An aspartate on a β-strand, with isoleucine, tyrosine and glutamate side chains nearby, marks our site on TsaE, a tRNA threonylcarbamoyladenosine biosynthesis protein from Robiginitomaculaceae. The binder is a 113-residue nanobody. Every structure and binding effect here is computed, and none is measured.

Target sequence: MQIVQLTTENDTLDLGSKLIKVLTKGDVLAITGDLGAGKTTLARGIIQAELGDIEVPSPTYTLVQIYDIKNFELWHCDMYRLENPKDAYELGLFDAFEDAICVIEWPEKLGSLLPKKIYKIDLKFNGNGRTAYLEGFKKDI

Starting nanobody: DVQLVESGGGLVQPGGSLRLSCAASESNFRFLPMAWYRQGPGEQRELVAVIRSSGSTRYADSVKGRFTISRDNAKNMVYLLMSNLRPEDTAVYYCNRYLGLPWGQGTQVTVSS

Co-folded model of the target and the binder:
């Protein structure tokens, strides 16, 4: 398990830019943490590293926002409003687990539908900053 | 923030053609896969075609070979060229980001002899 200190919002964005370099099609990144812990900022860092300075809001109401990157898709998911885990089947999320990079906020809402082999990042408040706890990566990020 | 305006529907005879247009006000348009959906009378909304930002396309089996989806990233436009139309193609056609919300008003296509 790697521990990363995130003193500023830019540190969270920079972590995202490093993460995308080790993620590829078929990878699932599960981001946990309380409201306001920086989950969307981390996802923004990942997406902006590929696509530039674009708007990346959390897809709270749509549950999913799909981006075209290079040769495959990136699925930015926010499961906070997911009422029934079975609704994830109707979104096509299981196919995305195999064919895309999935960046999932509030992954606990998926329960047992979440794949067993995933990358995990837990974001905790630490004063005015955050601490990220990374699991499932082969090397330190 | 995102508004989707479909147009180009109408009444057409079987075997005819129509070109649907979709104007999107999405600032990220050129990075997003876009889609056409349709909903026939008493039916559920179904996916018709998807076009990726690269131009790669995917079609429902029922329209493959007859419909062509295209996009213009400079104008934020998505198009659906429908050829050899059949009565079962009668539906309200909706444009959206693939798996996106909200839905626009759609444009009615009626194929009737």
């Amino acid at each position: 398990m790697q521990i990363v200190q995130l003193t500023t919002e830019n540190d969270t964005l920079d972590l995202g830019s490093k993460l995308i370099k080790v993620l590829t099609k078929g990878d699932v990144l599960a981001i946990t943490g309380d409201l306001g812990a920086g989950k969307t900022t981390l996802a923004r860092g990942i997406i902006q590293a590929e696509l530039g300075d674009i708007e990346v809001p959390s897809p709270t109401y749509t549950l999913v926002q799909i981006y075209d990157i290079k040769n495959f898709e990136l699925w930015h998911c926010d499961m906070y409003r997911l009422e029934n885990p079975k609704d994830a089947y109707e979104l096509g999320l299981f196919d995305a687990f195999e064919d895309a990079i999935c960046v999932i906020e509030w992954p606990e809402k998926l329960g047992s539908l979440l794949p067993k082999k995933i990358y995990k990042i837990d974001l905790k408040f630490n004063g005015n900053g955050r601490t990220a706890y990374l699991e499932g990566f082969k090397k330190d990020i | 923030d995102v508004q989707l305006v479909e147009s180009g529907g109408g009444l057409v005879q079987p075997g005819g053609s129509l070109r649907l247009s979709c104007a999107a006000s999405e600032s990220n348009f050129r990075f997003l896969p876009m889609a056409w959906y349709r909903q026939g009378p008493g039916e559920q909304r179904e996916l018709v075609a998807v076009i990726r930002s690269s131009g790669s396309t995917r079609y429902a089996d029922s329209v493959k070979g007859r419909f062509t989806i295209s996009r213009d990233n400079a104008k934020n436009m998505v198009y659906l060229l429908m050829s050899n139309l059949r009565p079962e193609d009668t539906a309200v056609y909706y444009c959206n980001r693939y798996l996106g919300l909200p839905w626009g008003q759609g444009t009615q296509v009626t194929v009737s002899s």

Numbering runs sequentially along each chain, with no antibody scheme. At the start, the nanobody's CDR1 and CDR2 loops meet that aspartate, target D68, while CDR3 reaches target T62, Q65, I66 and W75. Each variant edits the template, meaning the best nanobody so far.

## S27T, L32I and R52H

In CDR1, S27 has no steady contact and L32 rests on target Y67. In CDR2, R52 forms salt bridges with target D68 and E73 and hydrogen-bonds to the F72 backbone. Say we engineer in S27T, L32I and R52H: gain, loss or no real change?

A predicted loss, with no reliable placement on the target. The missing arginine charge may contribute, but we cannot separate the three edits.

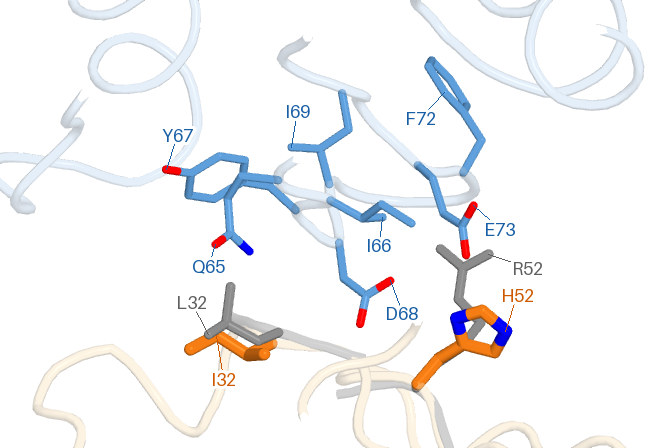
R52H and L32I are overlaid on the template's pose near target Y67, D68 and E73, with old side chains gray, new ones orange and target residues blue. Dashes in these pictures mark polar contacts in a single prediction; the description keeps to bonds found in a majority of the models.

## S27T, F31R and S53I

F31 in CDR1 lies against target L51 and I54, and its backbone pairs with that of D68. S53 in CDR2 also hydrogen-bonds to target D68. Do F31R and S53I, together with S27T, bring stronger binding?

No, predicted binding weakens, and the pose is uncertain. Plausibly, arginine suits the hydrophobic patch poorly, and isoleucine cannot replace serine's hydroxyl.

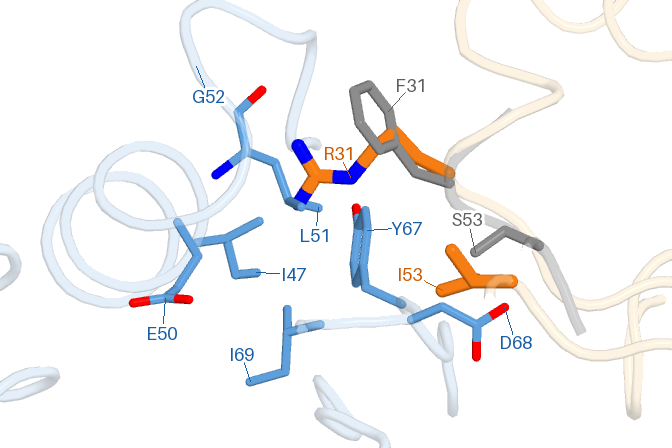
F31R and S53I are overlaid on the template's pose near target L51, Y67 and D68.

## S53R and R97S

While S53 holds target D68, R97 in CDR3 hydrogen-bonds to target Q65. Are S53R and R97S expected to increase affinity?

No, a decrease is expected, and no dependable pose emerges. Arginine may be too bulky at 53 despite its complementary charge, or serine too short at 97.

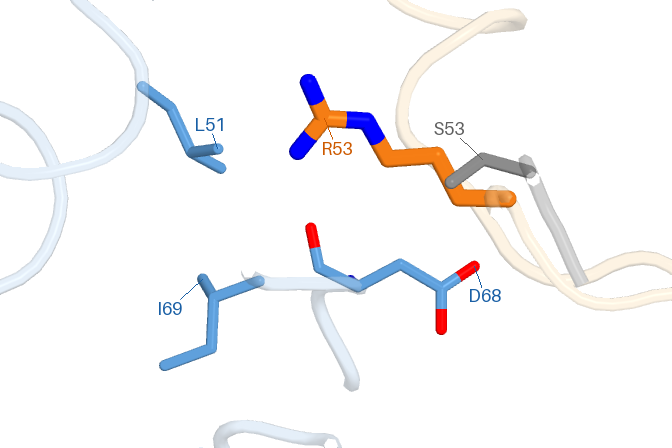
S53R is overlaid on the template's pose beside target L51, D68 and I69.

## Y98K and L99G

In CDR3, Y98 and L99 both lean on target I66, and L99 also meets target W75. What consequence do Y98K and L99G have?

Predicted binding becomes stronger, and both edits enter the template. K98 still touches target I66 and adds a salt bridge to E73, while G99 only grazes target V64 and I66. The new charge pair may outweigh the lost packing, though neither edit is tested alone.

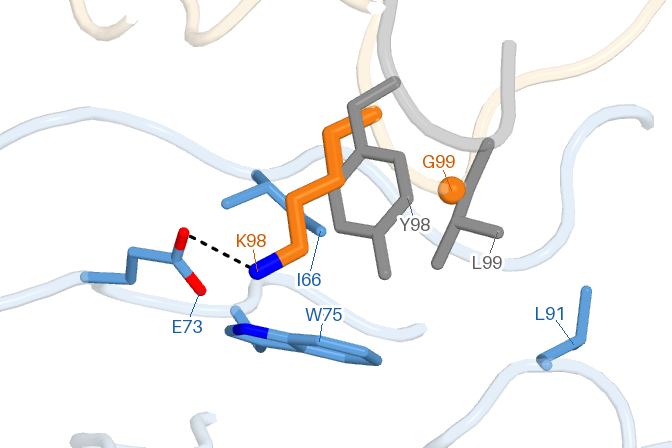
Y98K and L99G are shown with target I66, E73 and W75.

## L32I

In this template, L32 of CDR1 touches target Q65 and Y67. If we make L32I alone, do we lose affinity?

No, we are predicted to gain it, so I32 stays. It keeps only the contact with target Q65, which does not explain the improvement.

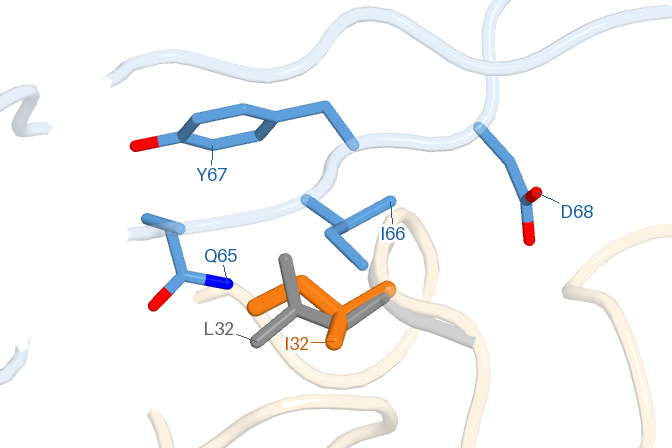
L32I is shown beside target Q65 and Y67.

## R52H

R52 now lies against target D68 and F72, with a salt bridge to the first and a hydrogen bond to the backbone of the second. How would you characterise the effect of R52H alone?

Strongly unfavourable: modelled binding suffers greatly, and the nanobody cannot be reliably placed. Histidine is shorter and mostly neutral, so in this template it probably cannot replace those interactions.

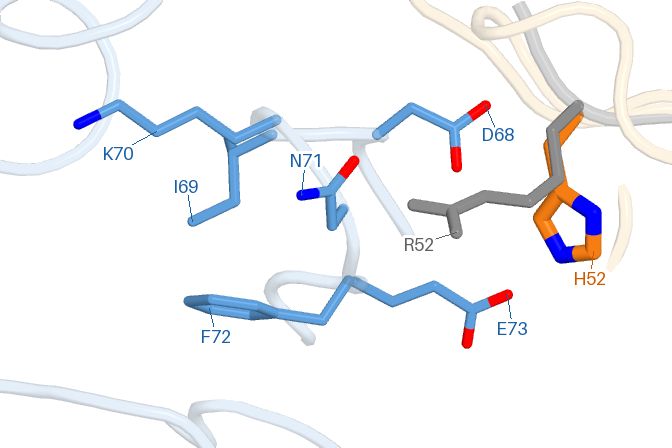
R52H is overlaid on the template's pose near target D68, F72 and E73.

## P33N

P33 in CDR1 sits against target I66, Y67 and D68. Say we introduce P33N: gain, loss or no real change?

A large predicted loss, leaving no trustworthy pose. Proline's ring likely both fits this strand and restrains the nanobody's backbone, which a flexible, polar asparagine would do poorly.

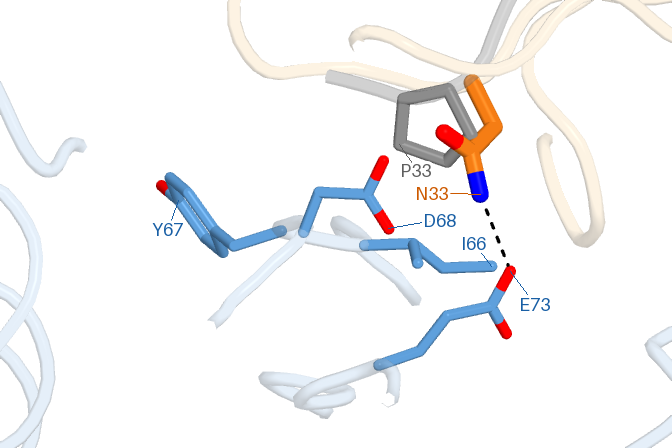
P33N is shown with target I66, Y67 and D68.

## R52Y and S53N

R52 and S53 both grip target D68, through a salt bridge and hydrogen bonds respectively. Do R52Y and S53N bring stronger binding than the template's?

No, computed binding weakens, and the nanobody sits differently. Y52 touches target Y67, D68 and E73, hydrogen-bonding to the last, while N53 only brushes target E55 and Y67. These contacts apparently fail to repay the lost polar bonds to the aspartate.

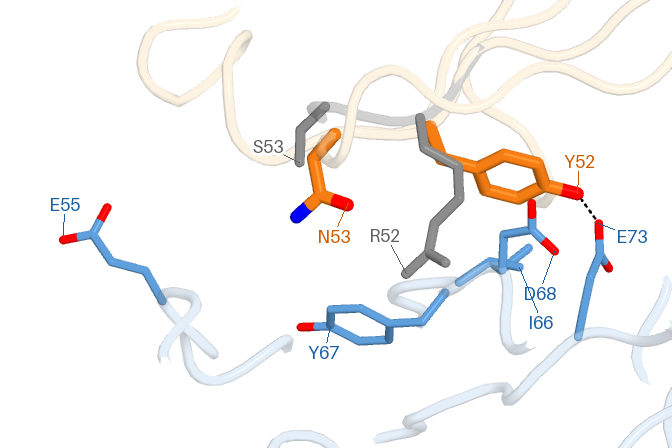
R52Y and S53N are shown near target Y67, D68 and E73, with the template overlaid on the new pose.

## L101I

L101 in CDR3 only just reaches T62, in a target loop. Is L101I expected to increase affinity?

Yes, an increase is expected, and the template takes the edit. I101 settles against target T62, perhaps because branching nearer the backbone places its bulk better.

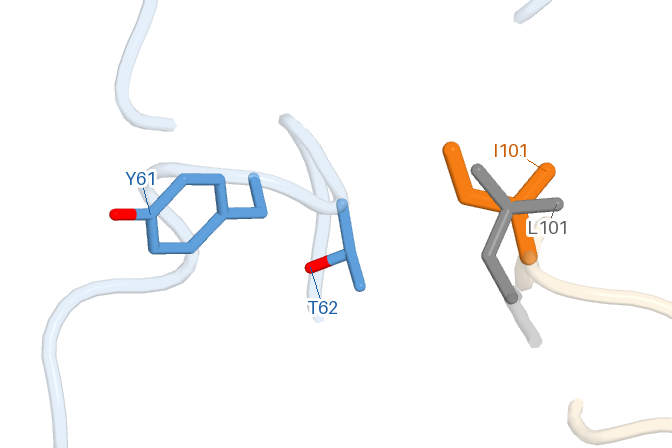
L101I is shown beside target Y61 and T62.

## R52H, R97H and I101G

R52 holds target D68 and F72, R97 bonds to target Q65, and I101 rests on target T62. What consequence do R52H, R97H and I101G have together?

Predicted binding becomes stronger, and all three are carried forward. H52 hydrogen-bonds to target D68 and touches E73, H97 keeps the bond to target Q65, and G101 makes little contact.

Recall that R52H alone does badly, and that the packing of I101 seems helpful. The contacts do not explain this reversal. Perhaps the CDR3 edits let the nanobody settle so that histidine reaches the aspartate, but no single edit can take the credit.

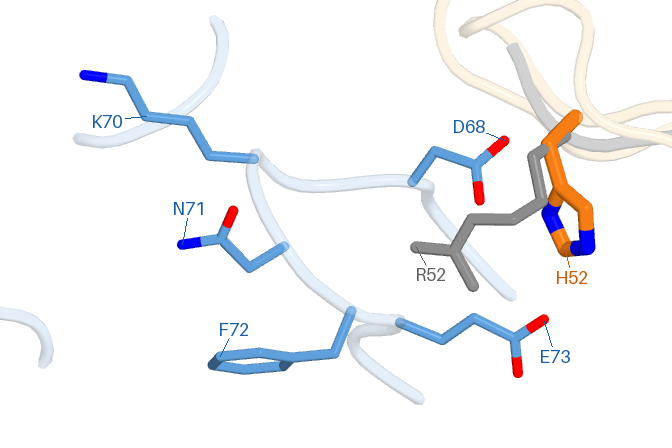
R52H is shown with target D68, F72 and E73.

## K98L

K98 lies along target I66 and pairs its charge with target E73. If we make K98L, do we lose affinity?

Yes, predicted affinity falls steeply, and the pose becomes uncertain. Leucine offers hydrocarbon for packing but no charge, which suggests that the salt bridge matters here.

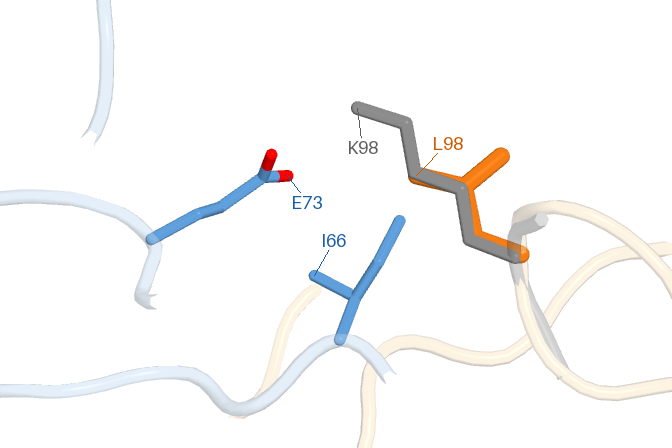
K98L is overlaid on the template's pose beside target I66 and E73.

## F31Y

F31 still covers target L51 and I54 and shares a backbone hydrogen bond with D68. How would you characterise the effect of F31Y?

Favourable: modelled binding improves, and Y31 joins the template. Tyrosine keeps the aromatic ring and the same contacts, so they leave the benefit of its hydroxyl unexplained.

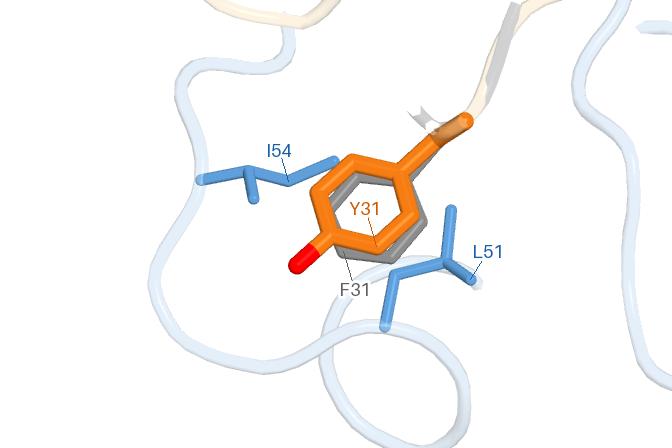
F31Y is shown against target L51 and I54.

## Y31S and G101A

Y31 now covers that hydrophobic pair, while G101 skims target T62. Say we engineer in Y31S and G101A: gain, loss or no real change?

A large predicted loss. S31 keeps the backbone bond to target D68 but loses L51 and I54, and A101 still only skims target T62. Elsewhere, I32 gains contact with target Y67, and K98 loses its packing against target E73. The missing ring is the likeliest cause, although Y31S is not tested alone.

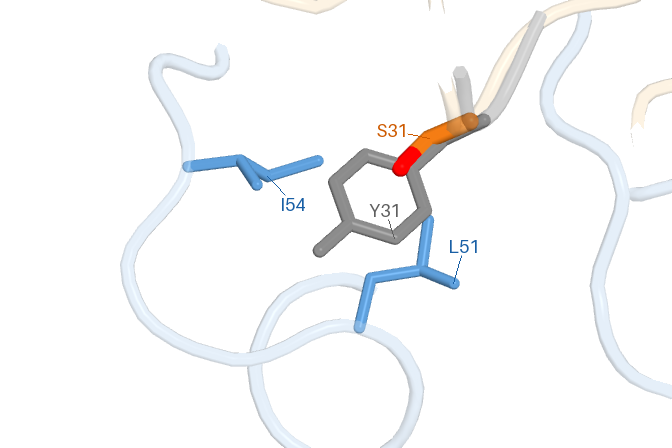
Y31S is shown with target L51 and I54.

## P33S

P33 remains against target I66, Y67 and D68. Does P33S bring about stronger binding?

No, predicted binding weakens sharply, with no convincing pose. Serine fares as asparagine does, supporting the idea that proline's shape and rigidity matter.

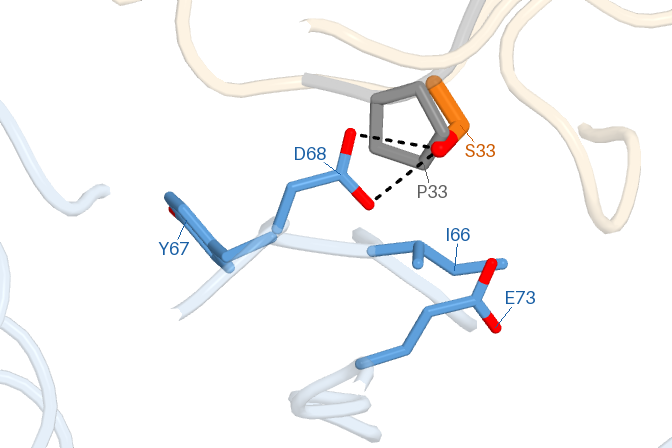
P33S is shown beside target I66, Y67 and D68.

## Y31D, S53M and G100E

Y31 rests on target L51 and I54, S53 bonds to target D68, and G100 in CDR3 has no steady partner. Are Y31D, S53M and G100E expected to increase affinity?

No, a large decrease is expected, and the placement is unresolved. The edits remove a ring and the serine hydroxyl while bringing two negative charges toward an acidic site. Any of these could contribute.

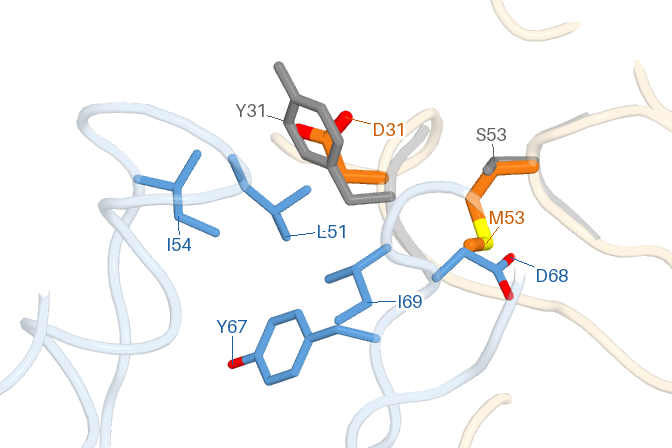
Y31D and S53M are overlaid on the template's pose near target L51, I54 and D68.

## What does this target want?

The best design carries F31Y, L32I, R52H, R97H, Y98K, L99G and L101G (by way of I101), and is predicted to bind far better than the start.

Final nanobody: DVQLVESGGGLVQPGGSLRLSCAASESNFRYIPMAWYRQGPGEQRELVAVIHSSGSTRYADSVKGRFTISRDNAKNMVYLLMSNLRPEDTAVYYCNHKGGGPWGQGTQVTVSS

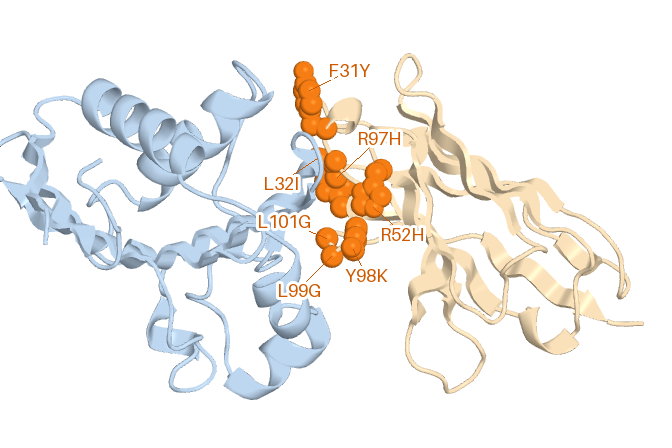
The final complex shows the target in pale blue and the nanobody in pale orange, with side chains that differ from the start as orange spheres.

The predictions favour a binder that surrounds target D68 with hydrogen bonds, from the backbone at 31, a small serine at 53 and a donor at 52. That donor can be arginine, with histidine favoured only alongside R97H and I101G. They also favour an aromatic ring at 31, preferably tyrosine, over target L51 and I54, proline at 33 against the strand, and lysine at 98 spanning target I66 and E73. At the edges, position 97 keeps a hydrogen bond to target Q65, and the unedited N28 holds target I54 and E55.

The predictions disfavour replacing P33 with a small polar residue or K98 with leucine. Variants with small or charged residues at 31, or larger ones at 53, also fare worse, though always with other edits present. Judge each edit in its context, since the same histidine at 52 appears in both a large predicted loss and a gain.